# Designing an antibody against a charged face of MazF

Lysines, acidic side chains and exposed loop backbone are all comfortable in water. To cover such a surface, a binder has to replace that water with well-placed polar partners and pack against what little hydrocarbon is available. This is the problem posed by our site on the toxin MazF from Lactobacillaceae.

Target sequence: MQQDIFSKGSIIKFSFDPTVGHEQAGYRPAVVVSNEDFQRYTTLVRVMPISNRENLFPLHIPLDGRTKTTGSIFTEQMKTIDPIGRHAKYVENCPMDKVDLANEMLAESIE

Starting antibody Fv: VH: EVQLVESGGGLVQPGGSLKLSCAASGFSFSSYDMNWVRQAPGKGLEWVARIYDEVYDYDTYYADSVKDRFTISRDDSKNTAYLQMNNLKTEDTAVYYCARISTTPKDNGEYWGQGTLVTVSS VL: QTVVTQEPSLTVSPGGTVTLTCGSSTGAVTTSNRPNWVQQKPGQAPRGLIGSTNNRVSGTPARFSGSLLGGKAALTLSGVQPEDEAEYYCLLFINGLSVFGGGTKLTVL

Structure prediction before any mutation:
Amino acid sequence: MQQDIFSKGSIIKFSFDPTVGHEQAGYRPAVVVSNEDFQRYTTLVRVMPISNRENLFPLHIPLDGRTKTTGSIFTEQMKTIDPIGRHAKYVENCPMDKVDLANEMLAESIE
Amino acid sequence: EVQLVESGGGLVQPGGSLKLSCAASGFSFSSYDMNWVRQAPGKGLEWVARIYDEVYDYDTYYADSVKDRFTISRDDSKNTAYLQMNNLKTEDTAVYYCARISTTPKDNGEYWGQGTLVTVSS
Amino acid sequence: QTVVTQEPSLTVSPGGTVTLTCGSSTGAVTTSNRPNWVQQKPGQAPRGLIGSTNNRVSGTPARFSGSLLGGKAALTLSGVQPEDEAEYYCLLFINGLSVFGGGTKLTVL
């Protein structure tokens, strides 16, 4: 059954393609960092990709044993997507401390 | 009662191939990751491969020692995991176990089969 | 090359307390490494004891506990019984892979 609303903290998978340059590409997990009201109002979600790349970068937040999904949240690569149009698949919930840190890092990049 | 039963082991010459099976019962197989672990005679345990469930798109991971030679797979309709082993070497000689390994705080189930012996010898 | 290190052998008296440790060459062991402990007796298949650092799997006696201690995973046996004589392996999750330690042979005498 297709999920229509993706709560903040949902880890979802979809194809990021097409992409260019250093953008995260392919079918991979991402964490929803936008709230449900954003999606209800816009029909979109804001996500940050999750990747196992071995790049130690200050804006990457490593996941831990509370999830089966592995890798780090790439906070510098937030993307706004249509989750229905991309056929996003719900996987599991990311712990909220990780999501809150991701949003804090995003907010600091704008200040 | 949870059971994991490996089969398909035997004697094979170097360079040969074998396919191991792990038949599972007593739990919802399609909801869990599966692992192969081996133990060479008189040696410790060595993790070989892992395959995630369908929610995680059946993602696979391999130990460096077997990468590009071994392929883990599963058929959820048959409750069975597999290990295809190609280009076998004498150092692959071991008892091969399949296991459902507990990896998260919410999973208190961990189960191991009795193993199947693979001997790679000229 | 990632190495997971355990004490090769330890001895404990019946009723005593012993702690086995599991360290990683990549750095301090954390919950991200999902430490898992298995027991193996001679001629037998491995038996799971502890998953995800401290989660006692079904059938594990209460005398077994898992923790993190001094940057290593730890398995503590309190009130050791003669049947606890076995080899104990830790398994760590590192960069998407799993790596066993070399095992600790526990002697109860």
């Amino acid at each position: 059954m297709q999920q229509d609303i993706f709560s903040k903290g949902s880890i979802i998978k979809f194809s990021f393609d097409p992409t260019v340059g250093h953008e995260q590409a392919g079918y991979r997990p991402a964490v929803v960092v936008s709230n449900e009201d954003f999606q209800r109002y816009t029909t979109l979600v804001r996500v940050m990709p999750i990747s196992n790349r071995e790049n130690l970068f200050p804006l990457h937040i490593p996941l831990d044993g509370r999830t089966k999904t592995t890798g780090s949240i790439f906070t510098e690569q937030m993307k706004t997507i249509d989750p229905i149009g991309r056929h996003a698949k719900y996987v599991e919930n990311c712990p909220m401390d990780k999501v809150d840190l991701a949003n804090e890092m995003l907010a600091e990049s704008i200040e | 009662e949870v059971q994991l039963v490996e089969s398909g082991g035997g004697l094979v010459q170097p360079g040969g191939s074998l396919k191991l099976s792990c038949a599972a019962s007593g739990f919802s197989f399609s909801s869990y990751d599966m692992n192969w672990v081996r133990q060479a005679p008189g040696k410790g345990l060595e993790w070989v491969a892992r395959i995630y469930d369908e929610v995680y798109d059946y993602d696979t991971y391999y130990a460096d020692s077997v990468k590009d030679r071994f392929t883990i797979s599963r058929d959820d309709s048959k409750n069975t995991a597999y290990l295809q082993m190609n280009n076998l070497k004498t150092e692959d000689t071991a008892v091969y176990y399949c296991a459902r390994i507990s990896t998260t705080p919410k999973d208190n189930g961990e189960y191991w089969g009795q193993g199947t012996l693979v001997t790679v010898s000229s | 090359q990632t190495v997971v290190t355990q004490e090769p052998s330890l001895t404990v008296s019946p009723g005593g307390t012993v702690t086995l440790t599991c360290g990683s060459s990549t750095g301090a062991v954390t919950t991200s490494n999902r430490p898992n402990w298995v027991q193996q007796k001679p001629g037998q298949a491995p038996r799971g004891l502890i998953g995800s650092t401290n989660n006692r799997v079904s059938g594990t006696p209460a005398r077994f506990s898992g923790s993190l201690l001094g940057g290593k995973a730890a398995l503590t046996l309190s009130g050791v019984q003669p049947e606890d004589e076995a080899e104990y392996y830790c398994l760590l999750f590192i960069n998407g892979l799993s790596v066993f330690g070399g095992g600790t042979k526990l002697t109860v005498l």

All structures and outcomes here are computed, and none has been checked by experiment. Numbering runs sequentially along each chain instead of following an antibody scheme. Each candidate is built on and compared with the parent, the best design so far.

## CDR-H2 and the target's strands

Q: Heavy-chain Tyr56 lies against the target's Lys68 and Val91 and hydrogen-bonds to its Glu92. What does Y56E do?

A: The candidate ranks worse, with no reliable binding pose. Glutamate probably sacrifices the ring's packing while bringing a negative charge near Glu92.

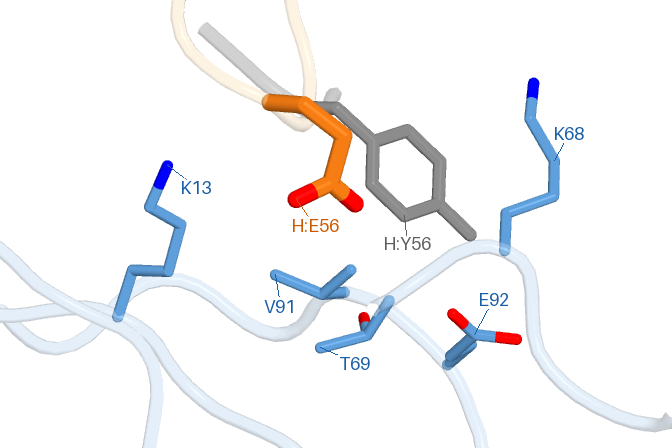
Heavy-chain Y56E is overlaid on the parent's pose, with the old side chain gray, the new one orange, and target Lys68, Val91 and Glu92 blue. Throughout, dashed lines are the polar contacts of just the one model drawn; a bond that most other predictions lack is treated as absent in the text.

Q: Next to Tyr56, heavy-chain Asp57 forms salt bridges with target Lys13 and Lys89 and touches Tyr27. Light-chain Ser32 grazes target Leu63, Asp64 and Gly65. How does heavy-chain Y56H + D57R with light-chain S32I fare?

A: It is predicted to bind more weakly, and its placement is uncertain. Arginine could repel the lysines, although the changes cannot be judged separately.

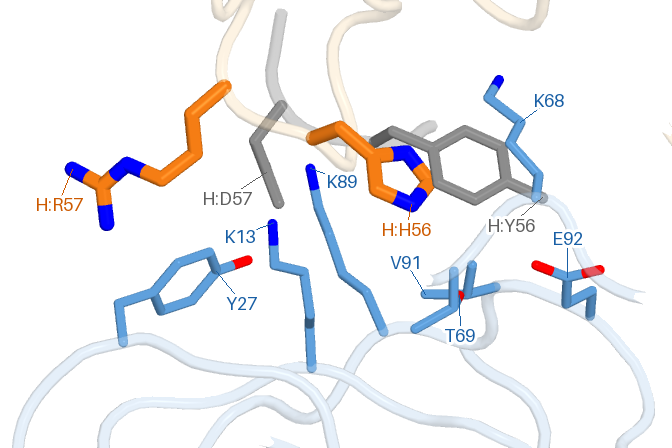
Heavy-chain Y56H + D57R appears with target Lys13, Lys68, Lys89 and Glu92.

Q: Heavy-chain Asp33 pairs with target Lys68, much as Asp57 does with its lysines, and light-chain Phe93 rests on target Thr70. What about heavy-chain D33N + D57I with light-chain F93Y?

A: The combination is computed to be unfavorable. No dependable pose emerges, but removing the charges that pair with lysines is a plausible cost.

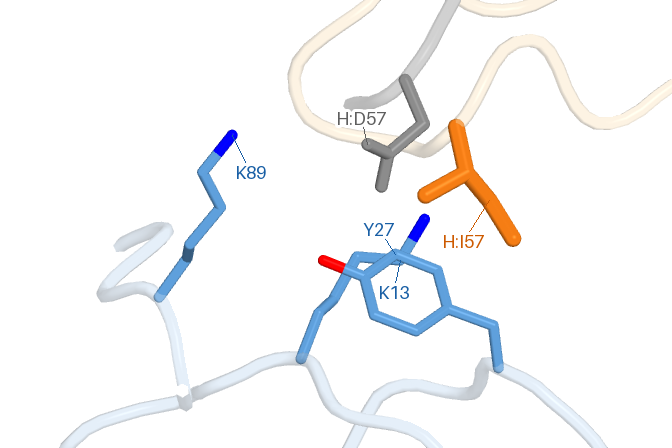
Heavy-chain D57I is shown with target Lys13, Tyr27 and Lys89.

Q: Heavy-chain Ser31 skims target Lys68, heavy-chain Val55 leans on target Val91, and light-chain Ser52 brushes target Gly65. What if these change along with the lysine-paired Asp57, in heavy-chain S31T + V55T + D57I with light-chain S52M?

A: A weaker binder is expected. Lost salt bridges or a more polar neighbor for Val91 might contribute, but the structure is too uncertain to say.

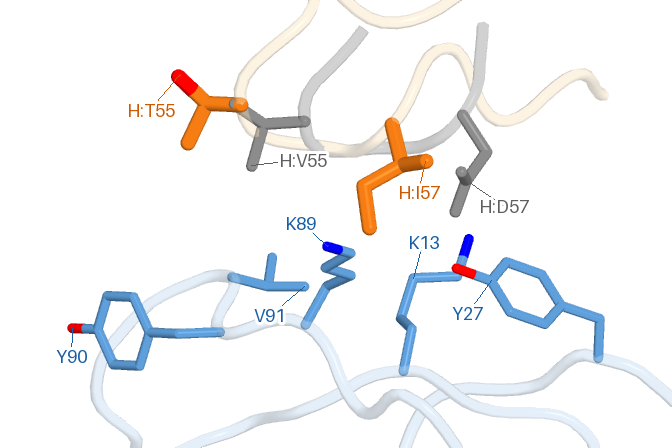
Heavy-chain V55T + D57I is drawn beside target Lys13, Lys89 and Val91.

Q: Can aspartate stand in for heavy-chain Tyr56 against target Lys68, Val91 and Glu92, as Y56D?

A: This candidate ranks worse and cannot be placed with confidence. Both acids now fall short here, suggesting that a nearby lysine does not make up for losing tyrosine's packing and hydrogen bond.

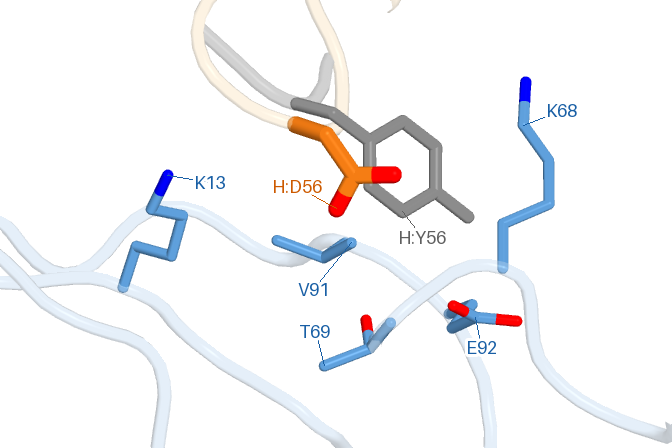
Heavy-chain Y56D is laid onto the parent's pose near target Lys68, Val91 and Glu92.

## The target's Asp64–Thr70 loop

Q: In CDR-H3, heavy-chain Thr104 sits against target Lys68. What follows from T104A?

A: Binding is predicted to weaken, and no clear pose results. Alanine may be too short to reach the lysine's hydrocarbon stem.

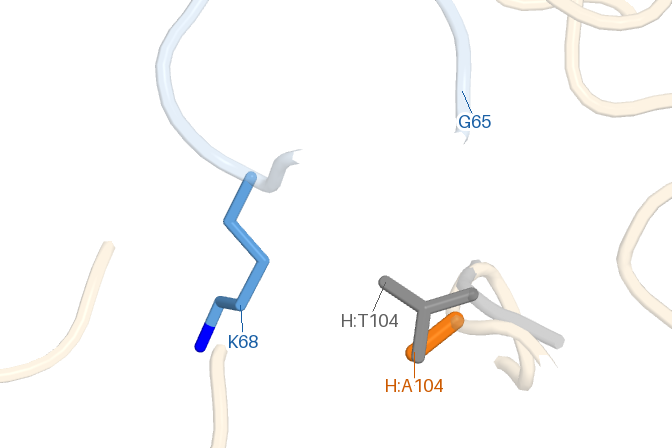
Heavy-chain T104A is overlaid on the parent's pose with target Gly65 and Lys68.

Q: Heavy-chain Tyr52, in CDR-H2, also presses against target Lys68. How does Y52L compare?

A: It ranks about the same, and the parent stays. Leucine makes no lasting target contact, so the tyrosine's packing appears dispensable in this setting.

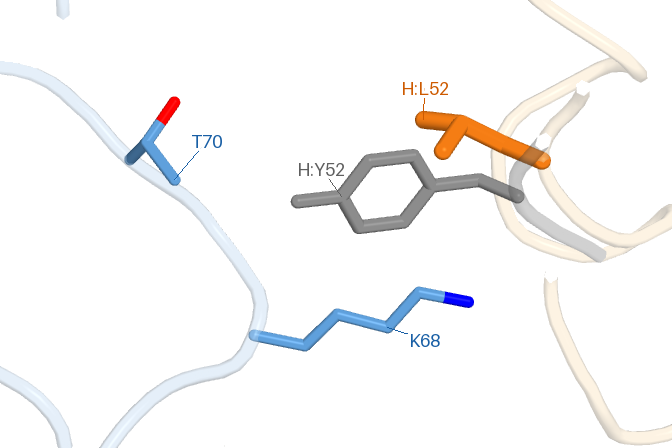
Heavy-chain Y52L is shown with target Lys68 and Thr70.

Q: In CDR-L1, light-chain Arg34 hydrogen-bonds to the target backbone at Asp64 and Thr67 and lies against Gly65. Heavy-chain Thr103 and light-chain Ser32 graze that glycine, while light-chain Phe93 meets target Thr70. What does heavy-chain T103Q with light-chain S32V + R34W + F93D do?

A: The set is computed to be unfavorable, with an unresolved pose. Tryptophan may be unable to reproduce arginine's backbone bonds, though any of these changes could matter.

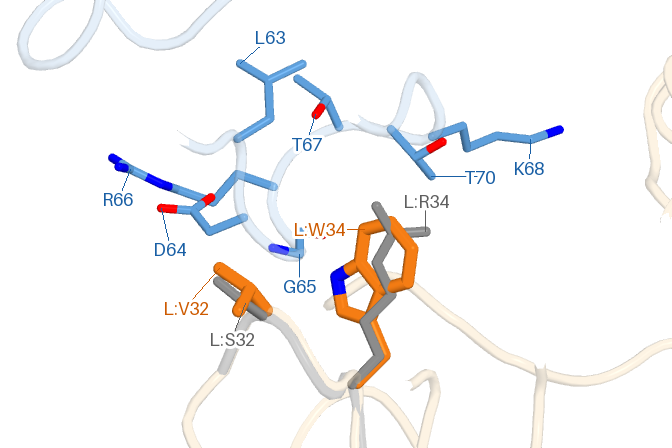
Light-chain S32V + R34W is laid onto the parent's pose beside target Leu63 through Lys68.

Q: Light-chain Thr31 lightly touches target Asp64 and Gly65. What if it changes along with the backbone-binding light-chain Arg34 and with heavy-chain Thr104 beside target Lys68, giving heavy-chain T104N with light-chain T31K + R34Q?

A: The candidate is expected to be a weaker binder. Without a trustworthy pose, a disturbed hold on the target loop is only a guess.

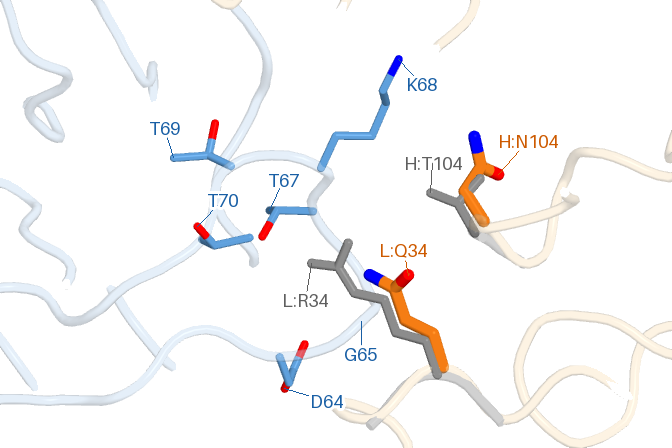
Light-chain R34Q and heavy-chain T104N are overlaid on the parent's pose with target Asp64, Thr67 and Lys68.

## The aromatic rings around target Lys68 and Thr70

Q: Heavy-chain Tyr52 and Tyr56 contact target Lys68, light-chain Phe93 contacts target Thr70, and light-chain Thr31 skims the same loop. How does heavy-chain Y52W + Y56F with light-chain T31D + F93T fare?

A: It ranks worse, and its binding geometry is unclear. Phenylalanine lacks the hydroxyl that bonds to target Glu92, and the new aspartate could repel target Asp64, but neither effect is isolated.

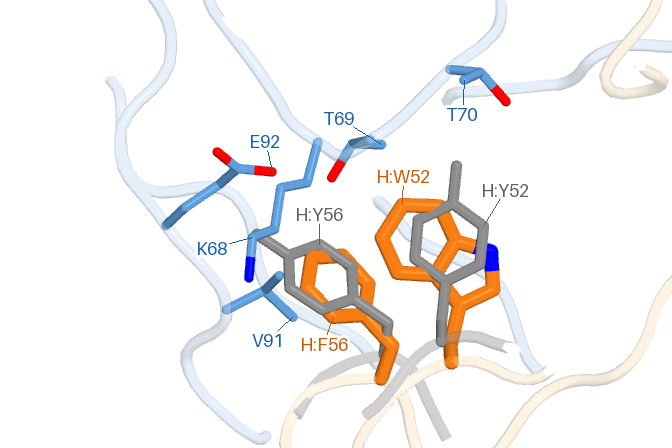
Heavy-chain Y52W + Y56F appears with target Lys68, Thr70, Val91 and Glu92.

Q: What if heavy-chain Tyr52, against target Lys68, loses only its hydroxyl through Y52F?

A: The candidate is predicted to bind more weakly and has no reliable pose. The contacts do not explain why leucine is tolerated here while phenylalanine is not.

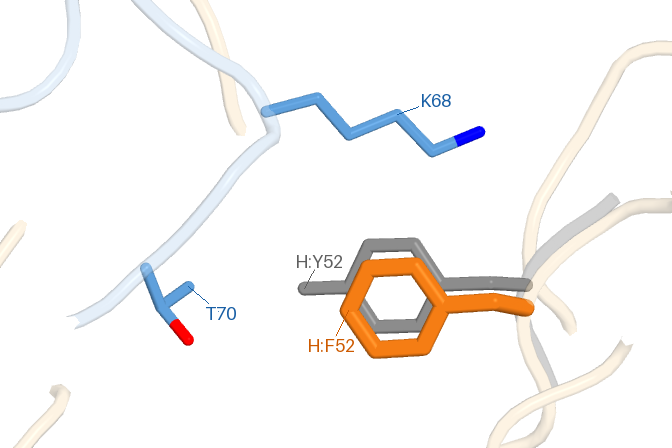
Heavy-chain Y52F is drawn with target Lys68 and Thr70.

Q: Light-chain Phe93, in CDR-L3, rests on target Thr70. What does F93T do alone?

A: It ranks far better and becomes the parent. Threonine only grazes Thr70, but hydrogen bonds appear elsewhere: heavy-chain Tyr52 reaches the backbone of target Lys68, and the backbone of light-chain Gly96 reaches target Asn52. The smaller residue may let the surrounding loops settle closer. The same change belongs to an earlier unfavorable set, where its companions apparently mask the benefit.

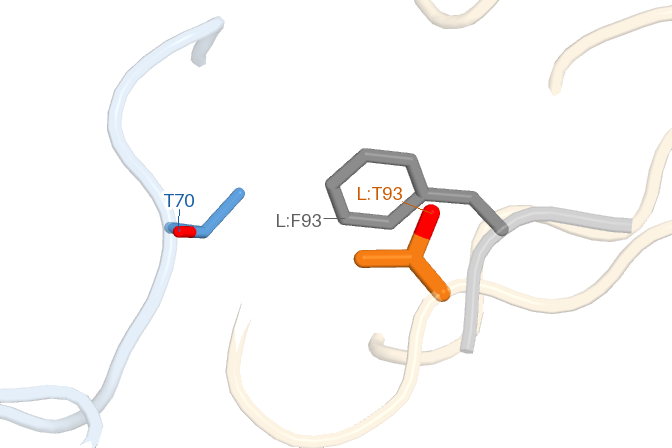
Light-chain F93T is shown with target Thr70.

## Across the target's strands and loops

Q: In this parent, heavy-chain Asp57 pairs with target Lys13 and Lys89 and hydrogen-bonds to Tyr27. Heavy-chain Pro105 lies against target Arg66, and heavy-chain Tyr32 has no stable target contact. What comes of heavy-chain Y32S + D57W + P105I?

A: The candidate is predicted to bind more tightly and is carried forward. Trp57 packs against the same lysines, while Ile105 contacts target Gly65 and Arg66 and forms a backbone-to-backbone hydrogen bond with Gly65. Heavy-chain Tyr61 gains a bond to target Asn52, although heavy-chain Tyr52 loses its bond to Lys68 and the CDR-H2 backbone lets go of Lys89.

Replacing proline frees a backbone NH, and a broad ring suits lysine stems. Either could help, but the credit belongs to the set.

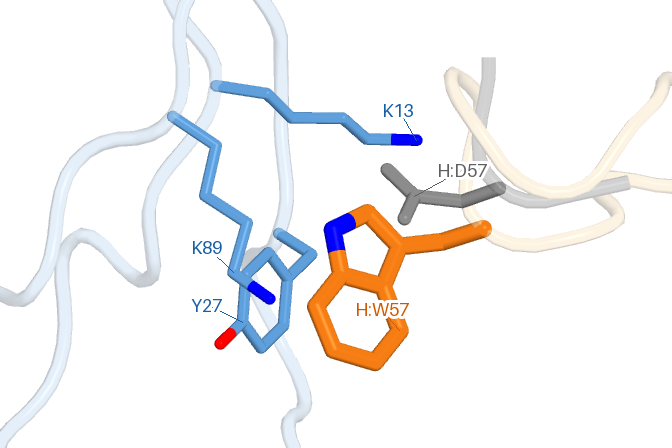
Heavy-chain D57W is drawn with target Lys13, Tyr27 and Lys89.

Q: Heavy-chain Val55 meets target Val91, while heavy-chain Thr104 and Ile105 cover target Lys68, Gly65 and Arg66. What happens with the larger side chains of V55L + T104Q + I105W?

A: The result is computed to be strongly unfavorable. Leu55 only brushes target Tyr90 and Val91, and Gln104 lies against Thr67 and Lys68. Trp105 keeps the backbone bond and the Arg66 contact but stops packing against Gly65. Added bulk may spoil a close fit, though no single change can be blamed.

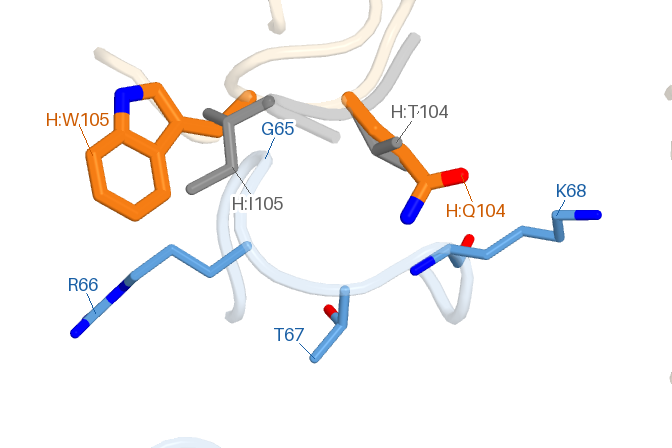
Heavy-chain T104Q + I105W appears with target Gly65, Arg66, Thr67 and Lys68.

Q: Light-chain Arg34 now bonds to the target backbone at Asp64, Thr67 and Thr69. Heavy-chain Glu54 and Glu110 and light-chain Ile94 lack consistent target contacts. How does heavy-chain E54K + E110D with light-chain R34K + I94V compare?

A: It is expected to be a stronger binder and becomes the parent. Lys34 keeps the Asp64 and Thr67 backbone bonds and lies against target Lys68 and Thr70, while Val94 grazes target Asn52. Heavy-chain Trp57 gains a bond to the backbone of target Tyr90, and heavy-chain Tyr56 and Tyr61 engage target Lys13. Meanwhile, Tyr56 loses its bond to Glu92 and heavy-chain Val55 stops packing against Val91. The gain may reflect a broader adjustment of the interface.

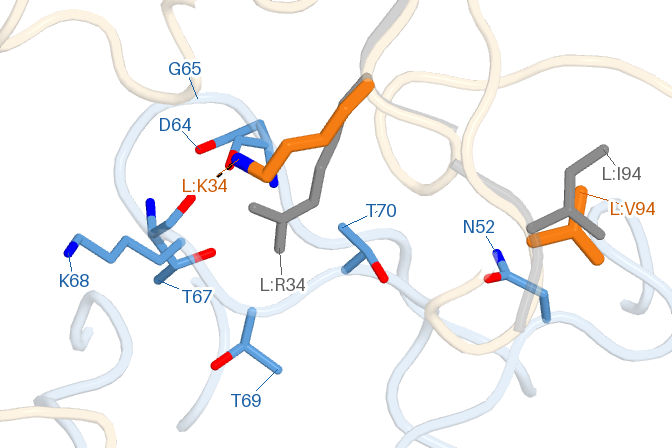
Light-chain R34K + I94V is shown with the old binder laid onto the new pose, near target Asn52, Asp64, Thr67, Lys68 and Thr70.

## The whole interface

This last candidate is the best overall and ranks far better than the start, with a moderately confident predicted interface. It carries heavy-chain Y32S + E54K + D57W + P105I + E110D and light-chain R34K + F93T + I94V.

Final design: VH: EVQLVESGGGLVQPGGSLKLSCAASGFSFSSSDMNWVRQAPGKGLEWVARIYDKVYWYDTYYADSVKDRFTISRDDSKNTAYLQMNNLKTEDTAVYYCARISTTIKDNGDYWGQGTLVTVSS VL: QTVVTQEPSLTVSPGGTVTLTCGSSTGAVTTSNKPNWVQQKPGQAPRGLIGSTNNRVSGTPARFSGSLLGGKAALTLSGVQPEDEAEYYCLLTVNGLSVFGGGTKLTVL

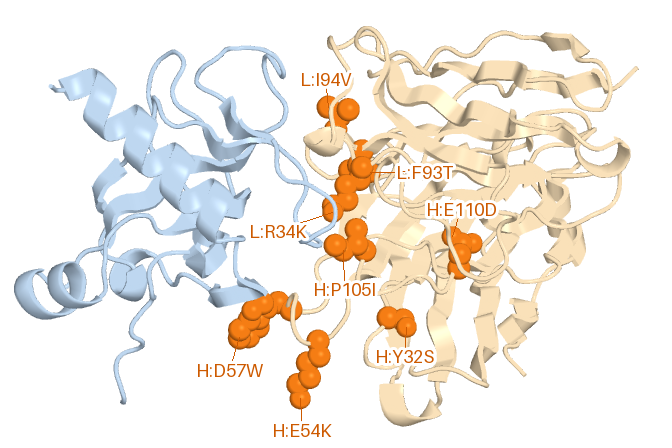
The final complex shows the target in pale blue and the binder in pale orange, with side chains that differ from the start as orange spheres.

The predictions favor meeting the target's lysines with both charge and packing. Heavy-chain Asp33 and Asp53 pair with target Lys68, and heavy-chain Asp59 with target Lys13. Heavy-chain Tyr56 and Thr104 pack against Lys68, and heavy-chain Trp57 against target Lys89.

Along the target's loops, the favored design bonds to exposed backbone through heavy-chain Ile105 and light-chain Thr31, Ser32, Lys34 and Ser52, while light-chain Asn95 engages target Ser51 and Asn52. The clearest single preference is for a small threonine over phenylalanine at light-chain position 93.

On the heavy chain, the predictions disfavor acids at 56, alanine at 104, phenylalanine at 52, and enlarging 55, 104 and 105 together.